How does a small protein grip a surface where oily side chains lie among charges and backbone groups that need hydrogen-bond partners? It has to cover the nonpolar parts without leaving polar groups stranded away from water. That is the problem posed by this site on a DUF2284 domain-containing protein from Clostridiaceae, approached here with a 66-residue minibinder. All the structures and binding effects below are computed predictions, and none is measured.

Target sequence: MDKIKVLKNYINTKNIDFMQEISPKELLVSQKVRDACIKNKCGQYNNNFMCPPYVGEIEDFLKKLEGYTKGFLIFVKDKIDDPSDLNQFYKSATILHEIMLDIEKKGKELGFHKAFALIGGNCRLCDVCNAKLGKDNCINPKMARPSLEAVGIDVIHTCSQKGITIEFRKDEVIWVGLLLV

Starting binder: MILEFEMSEKEYRILYEYMQSLSLLLPEEDVPDGAPKAESELYERDGKSYARVEVYRVTEESRRRR

Structure prediction before any mutation:
Amino acid sequence: MDKIKVLKNYINTKNIDFMQEISPKELLVSQKVRDACIKNKCGQYNNNFMCPPYVGEIEDFLKKLEGYTKGFLIFVKDKIDDPSDLNQFYKSATILHEIMLDIEKKGKELGFHKAFALIGGNCRLCDVCNAKLGKDNCINPKMARPSLEAVGIDVIHTCSQKGITIEFRKDEVIWVGLLLV
Amino acid sequence: MILEFEMSEKEYRILYEYMQSLSLLLPEEDVPDGAPKAESELYERDGKSYARVEVYRVTEESRRRR
């Protein structure tokens, strides 16, 4: 059986909203996305190993992309009553992170030995990242993943080119992951 | 459209991260005509903190307001 078809079937068993197949060449990667991280309004620049500068430059990611032939955008939605409730707001981001690790592992088991997952939003595995504490290493190196925006992917325009409209809503969150194989 | 939420600076950083994760906060010069965009700020009113989020589609008029 086609390994891509097996992987897609496996992904569709997960509790996701939907999946969109995408060629790595269709990912819009822009320094402008990375420039927004430098402003550090989310507080994570230089304070998270999966964020800039630790994650590398966009040129590093662009070179990494040359080793991949297929991508899968993964969408997880959840309703929210109160965007100030951190637990309610981030619940679906945590779900996405777990799903991305699971399907990455499945991809490797199928023979995609370089399968690589990216998440939506910063890595939240630790309450305070060791990078913020001035320490040299992540305590969760096997599970930590960079986000699409951290490597410079322009999510909204990439999705728009695939016919997917993303907009801000007060009563719903959507988190976007990417699996590269 | 303009939305307002009471939230602390810590909570606002999470909202900001979310919008950034979707590329909603790019400068208007980097956003195609007709594409969705957000702008946001945190401010204080009557001793409480609020996030204001403006959601709109980019046009020549919106770019002039930058």

Each step mutates the binder and is compared with the parent, meaning the best design so far.

## Step 1: L15R and L24F

Is predicted binding increased, decreased or unchanged by L15R with L24F? Greatly decreased, so the starting design remains the parent. In the binder's helix, Leu15 lies against target Phe89 and Phe168, whereas arginine trades Phe168 for Pro83. The binder's Tyr18 also loses Phe168. Phenylalanine at loop position 24 keeps target Ile156 and Phe168 and adds Ile166 and Glu167. A charge beside aromatic rings may be costly, though loop crowding could also contribute.

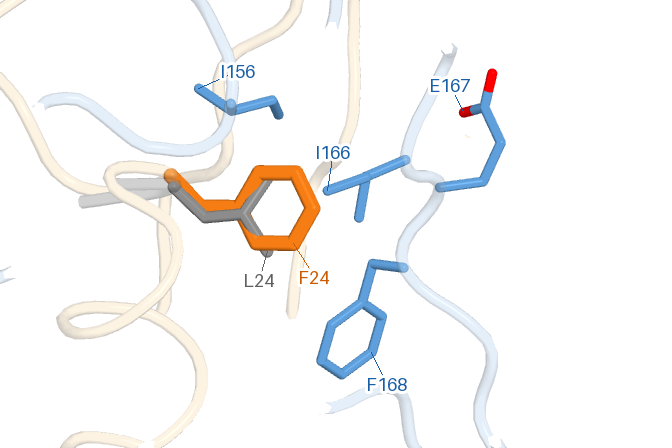
L24F beside target Ile156, Ile166, Glu167 and Phe168, with the old side chain gray, the new one orange and target residues blue. Here and below, any dashes link polar atoms that lie close in one sampled model; some don't hold up in repeat predictions, and the text doesn't count them.

## Step 2: Q20L and S21L

What's the modelled binding outcome of Q20L with S21L? A large reduction, and both are discarded. In the helix, Leu20 keeps glutamine's contact with target Ala36 and adds Cys42. Leu21 presses against target Gly120, Glu149 and Trp175, where serine only skims the surface. The binder's Leu22 loses its backbone hydrogen bond to target Ile156, suggesting that the leucines keep the helix from seating closely.

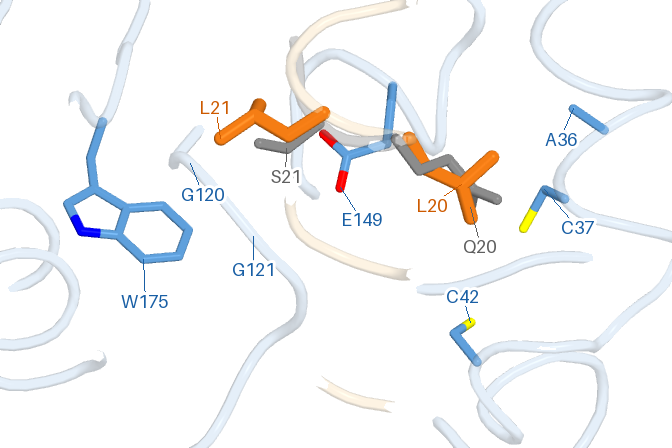
Q20L and S21L near target Ala36, Cys42, Gly120, Glu149 and Trp175.

## Step 3: F5I, L15F and E17D

Could F5I, L15F and E17D give the binder a tighter hold? No, the predicted hold stays similar, and the parent stands. Isoleucine at strand position 5 keeps target Pro83 but loses Phe168 and Lys170, while the binder's Phe15 meets the same rings as leucine. Aspartate at helix position 17 gives up a hydrogen bond to target Tyr90 and gains a salt bridge to Arg124, though it sits near negatively charged Glu149. Gains and losses may cancel.

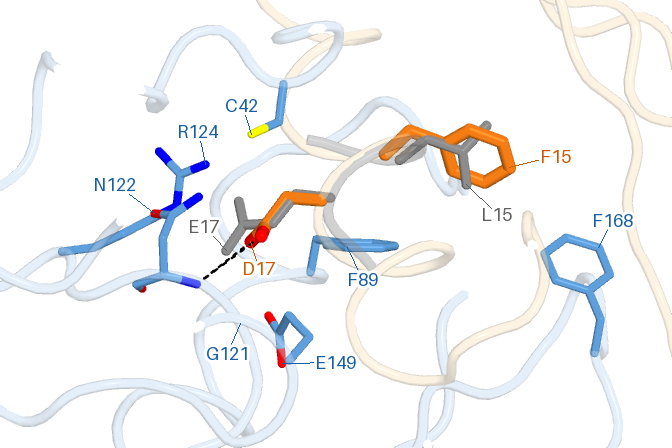
E17D and L15F with target Phe89, Asn122, Arg124, Glu149 and Phe168.

## Step 4: K10E, E17D and V55I

What do K10E, E17D and V55I do to binding? Nothing notable; predicted binding holds steady, and none is kept. Helix position 10 makes no lasting contact with either charge, and strand position 55 touches target Phe168 as valine or isoleucine. This time the binder's Asp17 preserves the hydrogen bonds to target Tyr90 and Asn122, again near Glu149, so the interface changes little.

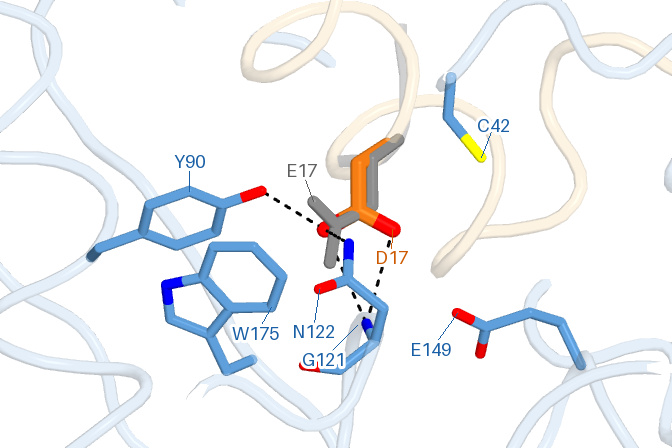
E17D among target Tyr90, Asn122 and Glu149.

## Step 5: L3F and Q20H

Do L3F and Q20H leave computed binding increased, decreased or unchanged? Increased, and this design becomes the parent. Phenylalanine at strand position 3 meets target Phe168 and Lys170, as leucine does, but offers a broader face. At position 20, glutamine's contact with target Ala36 gives way to histidine's with Val33, Cys37 and Glu149. A ring with polar nitrogens plausibly suits that mixed patch, although either mutation could supply the gain.

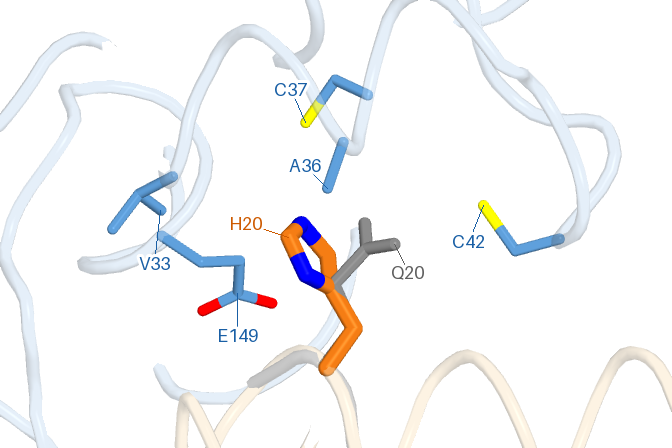
Q20H beside target Val33, Ala36, Cys37 and Glu149.

## Step 6: L26Y and V53I

What's the expected binding outcome of L26Y with V53I? A reduction, so neither is carried forward. In the binder's loop, Leu26 touches target Lys32 and Val33, but tyrosine retains only Val33. Isoleucine at strand position 53 keeps valine's contact with target Phe168, while the binder's Phe5 loses that ring. Either larger side chain may disturb the local fit.

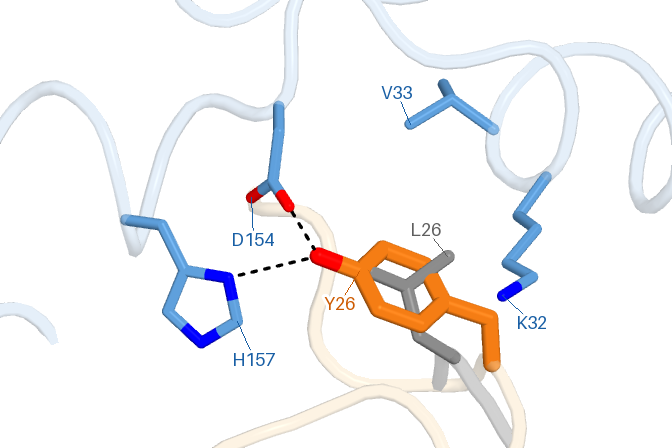
L26Y near target Lys32, Val33, Asp154 and His157.

## Step 7: Y16F and S23T

Could Y16F and S23T tighten the hold on the target? No, the modelled hold is much the same, and the parent stays. Helix position 16 rests against target Lys41 and Cys42 with or without its hydroxyl, which therefore seems dispensable. Threonine at loop position 23 keeps serine's hydrogen bonds to target Asp154 and the Val155 backbone and adds one to the Ile156 backbone. It also reaches target Val33, but the binder's His20 loses that contact, perhaps offsetting the gain.

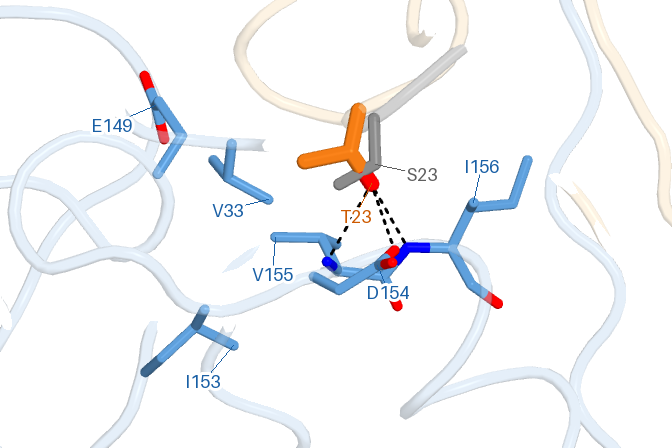
S23T alongside target Val33, Asp154, Val155 and Ile156.

## Step 8: F3E and H20Q

What do F3E and H20Q do to binding? They are predicted to weaken it, and both are dropped. The binder's Glu3 forms a salt bridge with target Lys170 but leaves Phe168, as does the binder's Phe5. Glutamine at position 20 returns to target Ala36, abandoning Val33, Cys37 and Glu149. The new charge pair apparently cannot make up for removing both rings.

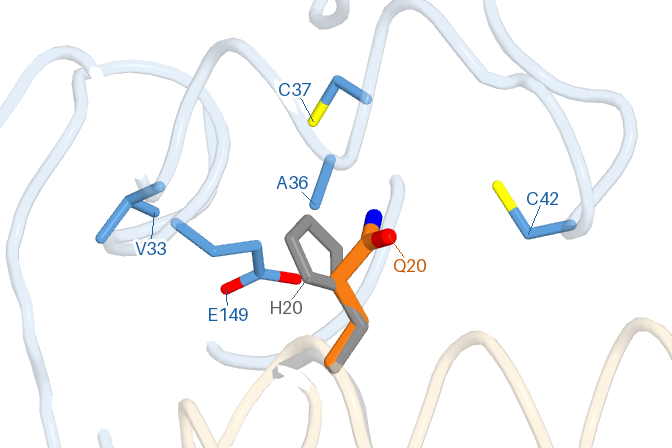
H20Q with target Val33, Ala36, Cys37 and Glu149.

## Step 9: I14P and E17D

With I14P and E17D, is predicted binding increased, decreased or unchanged? Essentially unchanged, so the parent is retained. Proline at position 14 keeps target Leu86 and Tyr90 but loses Phe89. The binder's Asp17 still hydrogen-bonds to target Asn122, though no longer to its backbone or to Tyr90. Proline often disrupts helices, and the contacts do not explain why these losses cost so little.

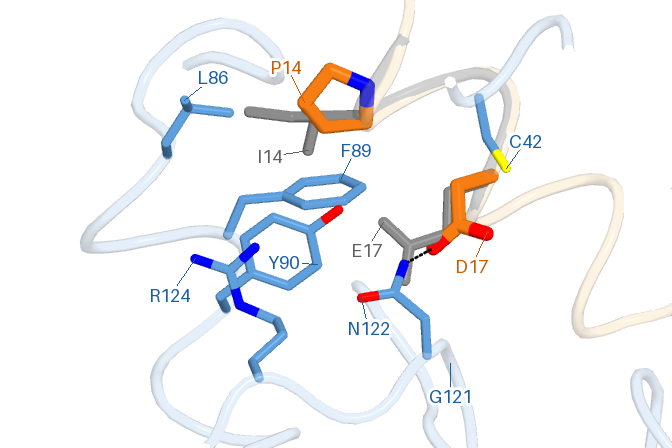
I14P and E17D near target Leu86, Phe89, Tyr90 and Asn122.

## Step 10: L15I and L22K

What's the predicted outcome for binding of L15I with L22K? A large reduction, and the pair is rejected. The variant cannot be placed reliably on the target, so its contacts are unknown. In the parent, Leu15 touches target Phe168, and Leu22, at the helix's end, nestles against target Ile166 and Ile174. Putting lysine's charge among those nonpolar groups is a likely penalty, but isoleucine may contribute too.

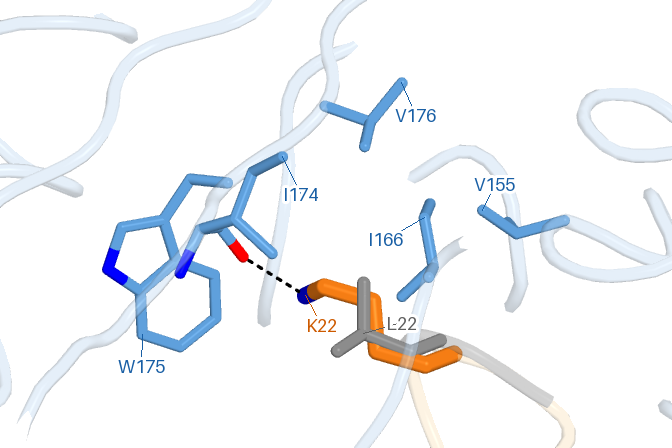
L22K with target Val155, Ile166, Ile174 and Val176.

## Step 11: M19L, A35V and V55S

Could M19L, A35V and V55S give a tighter hold? Yes, a tighter hold is predicted, and all three enter the parent. Leucine at helix position 19 keeps methionine's contact with target Phe168. Valine at strand position 35 reaches target Ile156, where alanine has no stable partner, and the binder's neighbouring Pro36 gains target Ile166. Serine at position 55 only grazes Phe168. The new nonpolar contacts may explain the gain, but no mutation is tested alone.

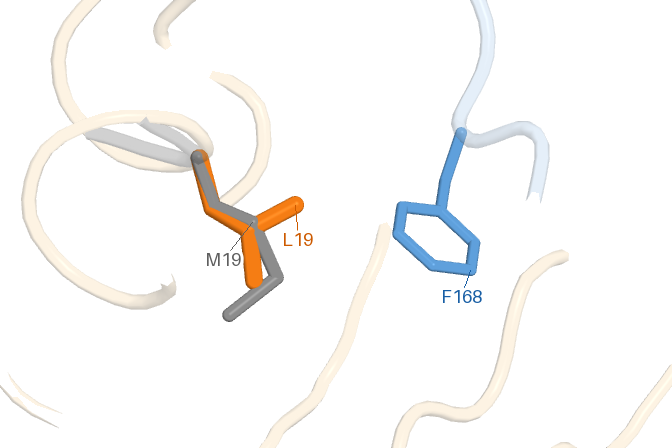
M19L beside target Phe168.

## Step 12: L25D and E54D

What do L25D and E54D do to modelled binding? They strengthen it, making this the new parent. Aspartate at loop position 25 just brushes target Ala36, while the old leucine and both acids at strand position 54 lack persistent contacts. Elsewhere, the binder's Ser21 gains target Trp175, and its Arg57 forms a salt bridge with target Glu167. The benefit may be indirect, since the mutated residues' own contacts do not account for it.

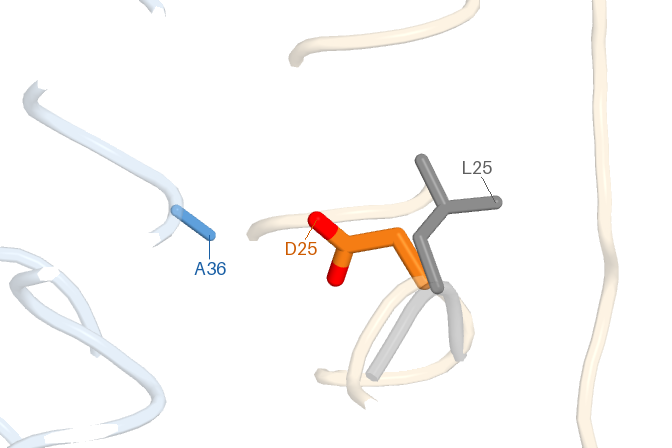
L25D near target Ala36.

## Step 13: L19N and L24V

Is computed binding increased, decreased or unchanged after L19N and L24V? Sharply decreased, and the parent stands. No dependable bound structure emerges for this variant. The parent's Leu19 covers target Phe168 and its Leu24 touches target Ile156. Polar asparagine and shorter valine probably serve these oily surfaces less well, though their separate effects are unknown.

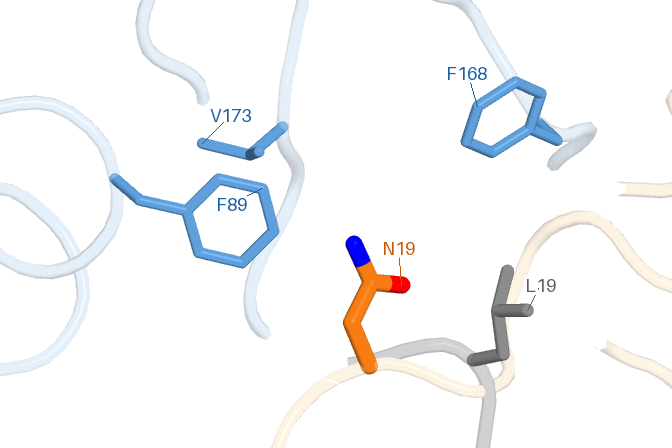
L19N, laid onto the parent's pose, with target Phe89, Phe168 and Val173.

## Step 14: Y12F and L22H

What's the binding outcome of Y12F with L22H? A predicted reduction, so neither is kept. Helix position 12 loses its faint contact with target Lys41. The binder's His22 preserves the backbone hydrogen bond to target Ile156 and the contact with Ile166, and adds a hydrogen bond to the Ile174 backbone. However, the binder's Tyr18 no longer lies snugly against Ile174. The extra bond may not repay the cost of burying a polar ring.

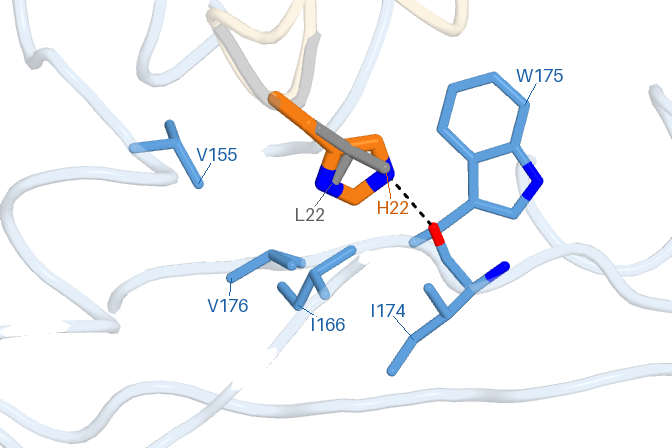
L22H among target Val155, Ile166, Ile174 and Trp175.

## Step 15: Y16E and S23N

Could Y16E and S23N make the binder hold more tightly? No, the expected hold is far looser, and both are discarded. Glutamate at position 16 keeps target Lys41 but loses Cys42. Asparagine at position 23 still hydrogen-bonds to the target's Val155 backbone, but exchanges close contact with Val155 and Ile156 for Val33. The binder's Glu17 also loses its bond to the backbone of target Asn122, suggesting a disturbance that spreads along the helix.

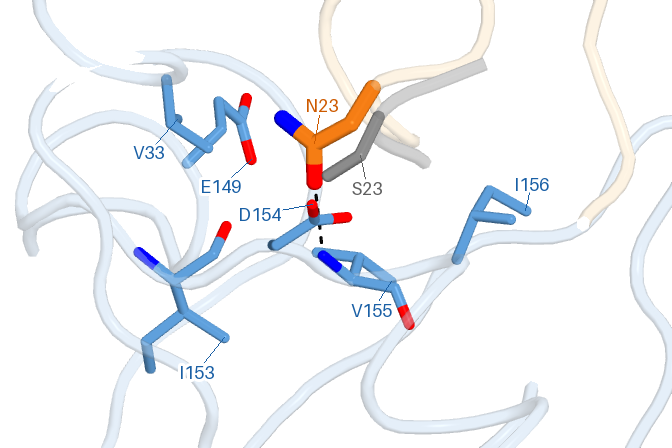
S23N beside target Val33, Asp154, Val155 and Ile156.

## Step 16: Y16R and L19F

What do Y16R and L19F do to predicted binding? They weaken it, leaving the parent in place. Arginine at position 16 finds no regular partner, forfeiting tyrosine's contacts with target Lys41 and Cys42, possibly because the lysine repels it. Phenylalanine at position 19 still meets target Phe168, although its bulk could carry a separate cost.

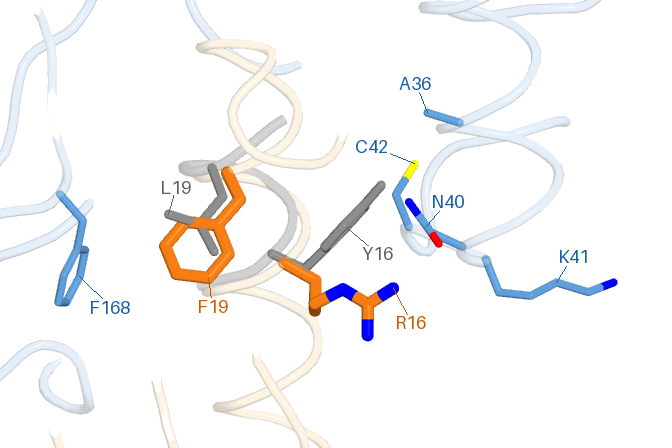
Y16R and L19F with target Lys41, Cys42 and Phe168.

## Step 17: L22S, L24Q and R57K

Do L22S, L24Q and R57K leave modelled binding increased, decreased or unchanged? Decreased, and none is adopted. The binder's Ser22 keeps the backbone bond to target Ile156 and still touches Ile166, but offers less nonpolar surface. Glutamine at position 24 leaves target Ile156 for Glu167 and a hydrogen bond to the Phe168 backbone. Lysine at strand position 57 loses arginine's salt bridge to Glu167. Any of these could contribute.

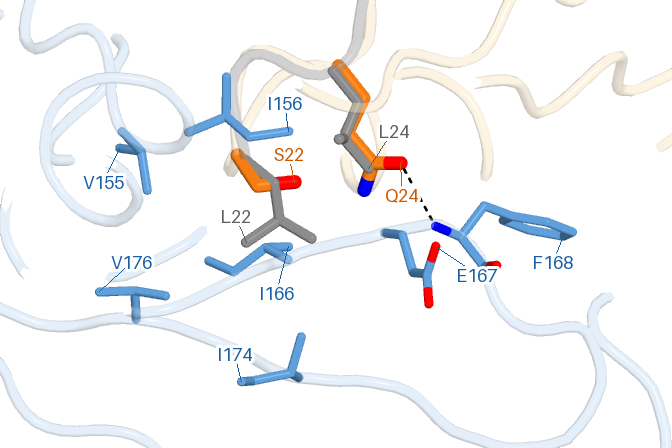
L22S and L24Q near target Ile156, Ile166, Glu167 and Phe168.

## Step 18: E17Y and V31H

What's the computed binding outcome of E17Y with V31H? A reduction, so the parent stays. The binder's Tyr17 spreads across target residues including Tyr90, Asn122 and Arg124, but lacks glutamate's hydrogen bonds and salt bridge to them. Histidine at loop position 31 keeps target His157 and adds a hydrogen bond to Asp154. Matching the polar groups around position 17 probably matters more than covering them.

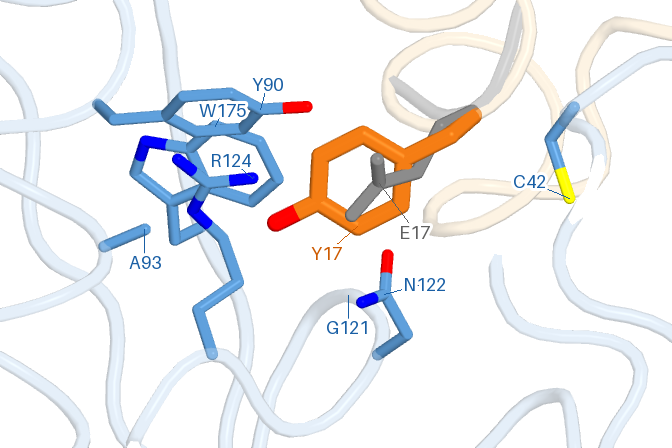
E17Y among target Cys42, Tyr90, Asn122, Arg124 and Trp175.

## The resulting design

Which design is best overall? The one from step 12, which carries L3F, M19L, Q20H, L25D, A35V, E54D and V55S. Its predicted binding is far better than the starting binder's, and its interface is modelled with confidence.

Final binder: MIFEFEMSEKEYRILYEYLHSLSLDLPEEDVPDGVPKAESELYERDGKSYARVDSYRVTEESRRRR

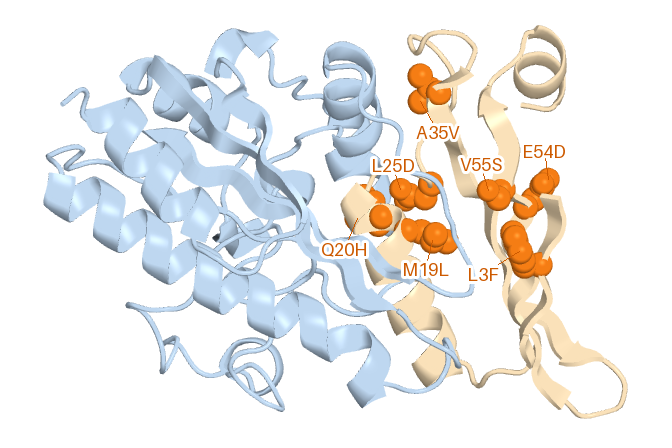
The whole final complex, with the target pale blue, the binder pale orange and side chains that differ from the start as orange spheres.

## What the target wants

Where do the predictions favor nonpolar side chains? Over the target's aromatic and aliphatic surface. Binder Phe3, Phe5, Leu19 and Val53 gather around target Phe168, while binder Leu22, Leu24, Val35 and Pro36 cover target Ile156 and Ile166. The binder's Tyr18 lies against target Phe89 and the strand from Val173 to Trp175, though it is never varied. Position 16 appears to suit an aromatic ring beside target Lys41 and Cys42.

Where do they favor polar ones? Position 17 suits an acid, glutamate or aspartate, facing target Tyr90, Asn122 and Arg124. Histidine fits at 20, serine at 21, and serine or threonine at 23, in the stretch where the binder hydrogen-bonds to the backbone of target Val155 and Ile156. The binder's Arg57 supplies a charge partner for target Glu167.

What is best avoided? Because the mutations come in groups, single-position advice is inferred. The predictions disfavor replacing leucine at 19, 22 or 24, putting a charge at 15 or 16, and adding much bulk at 17, 21 or 23. They favor preserving the close nonpolar fit and existing hydrogen bonds over trading them for an extra contact.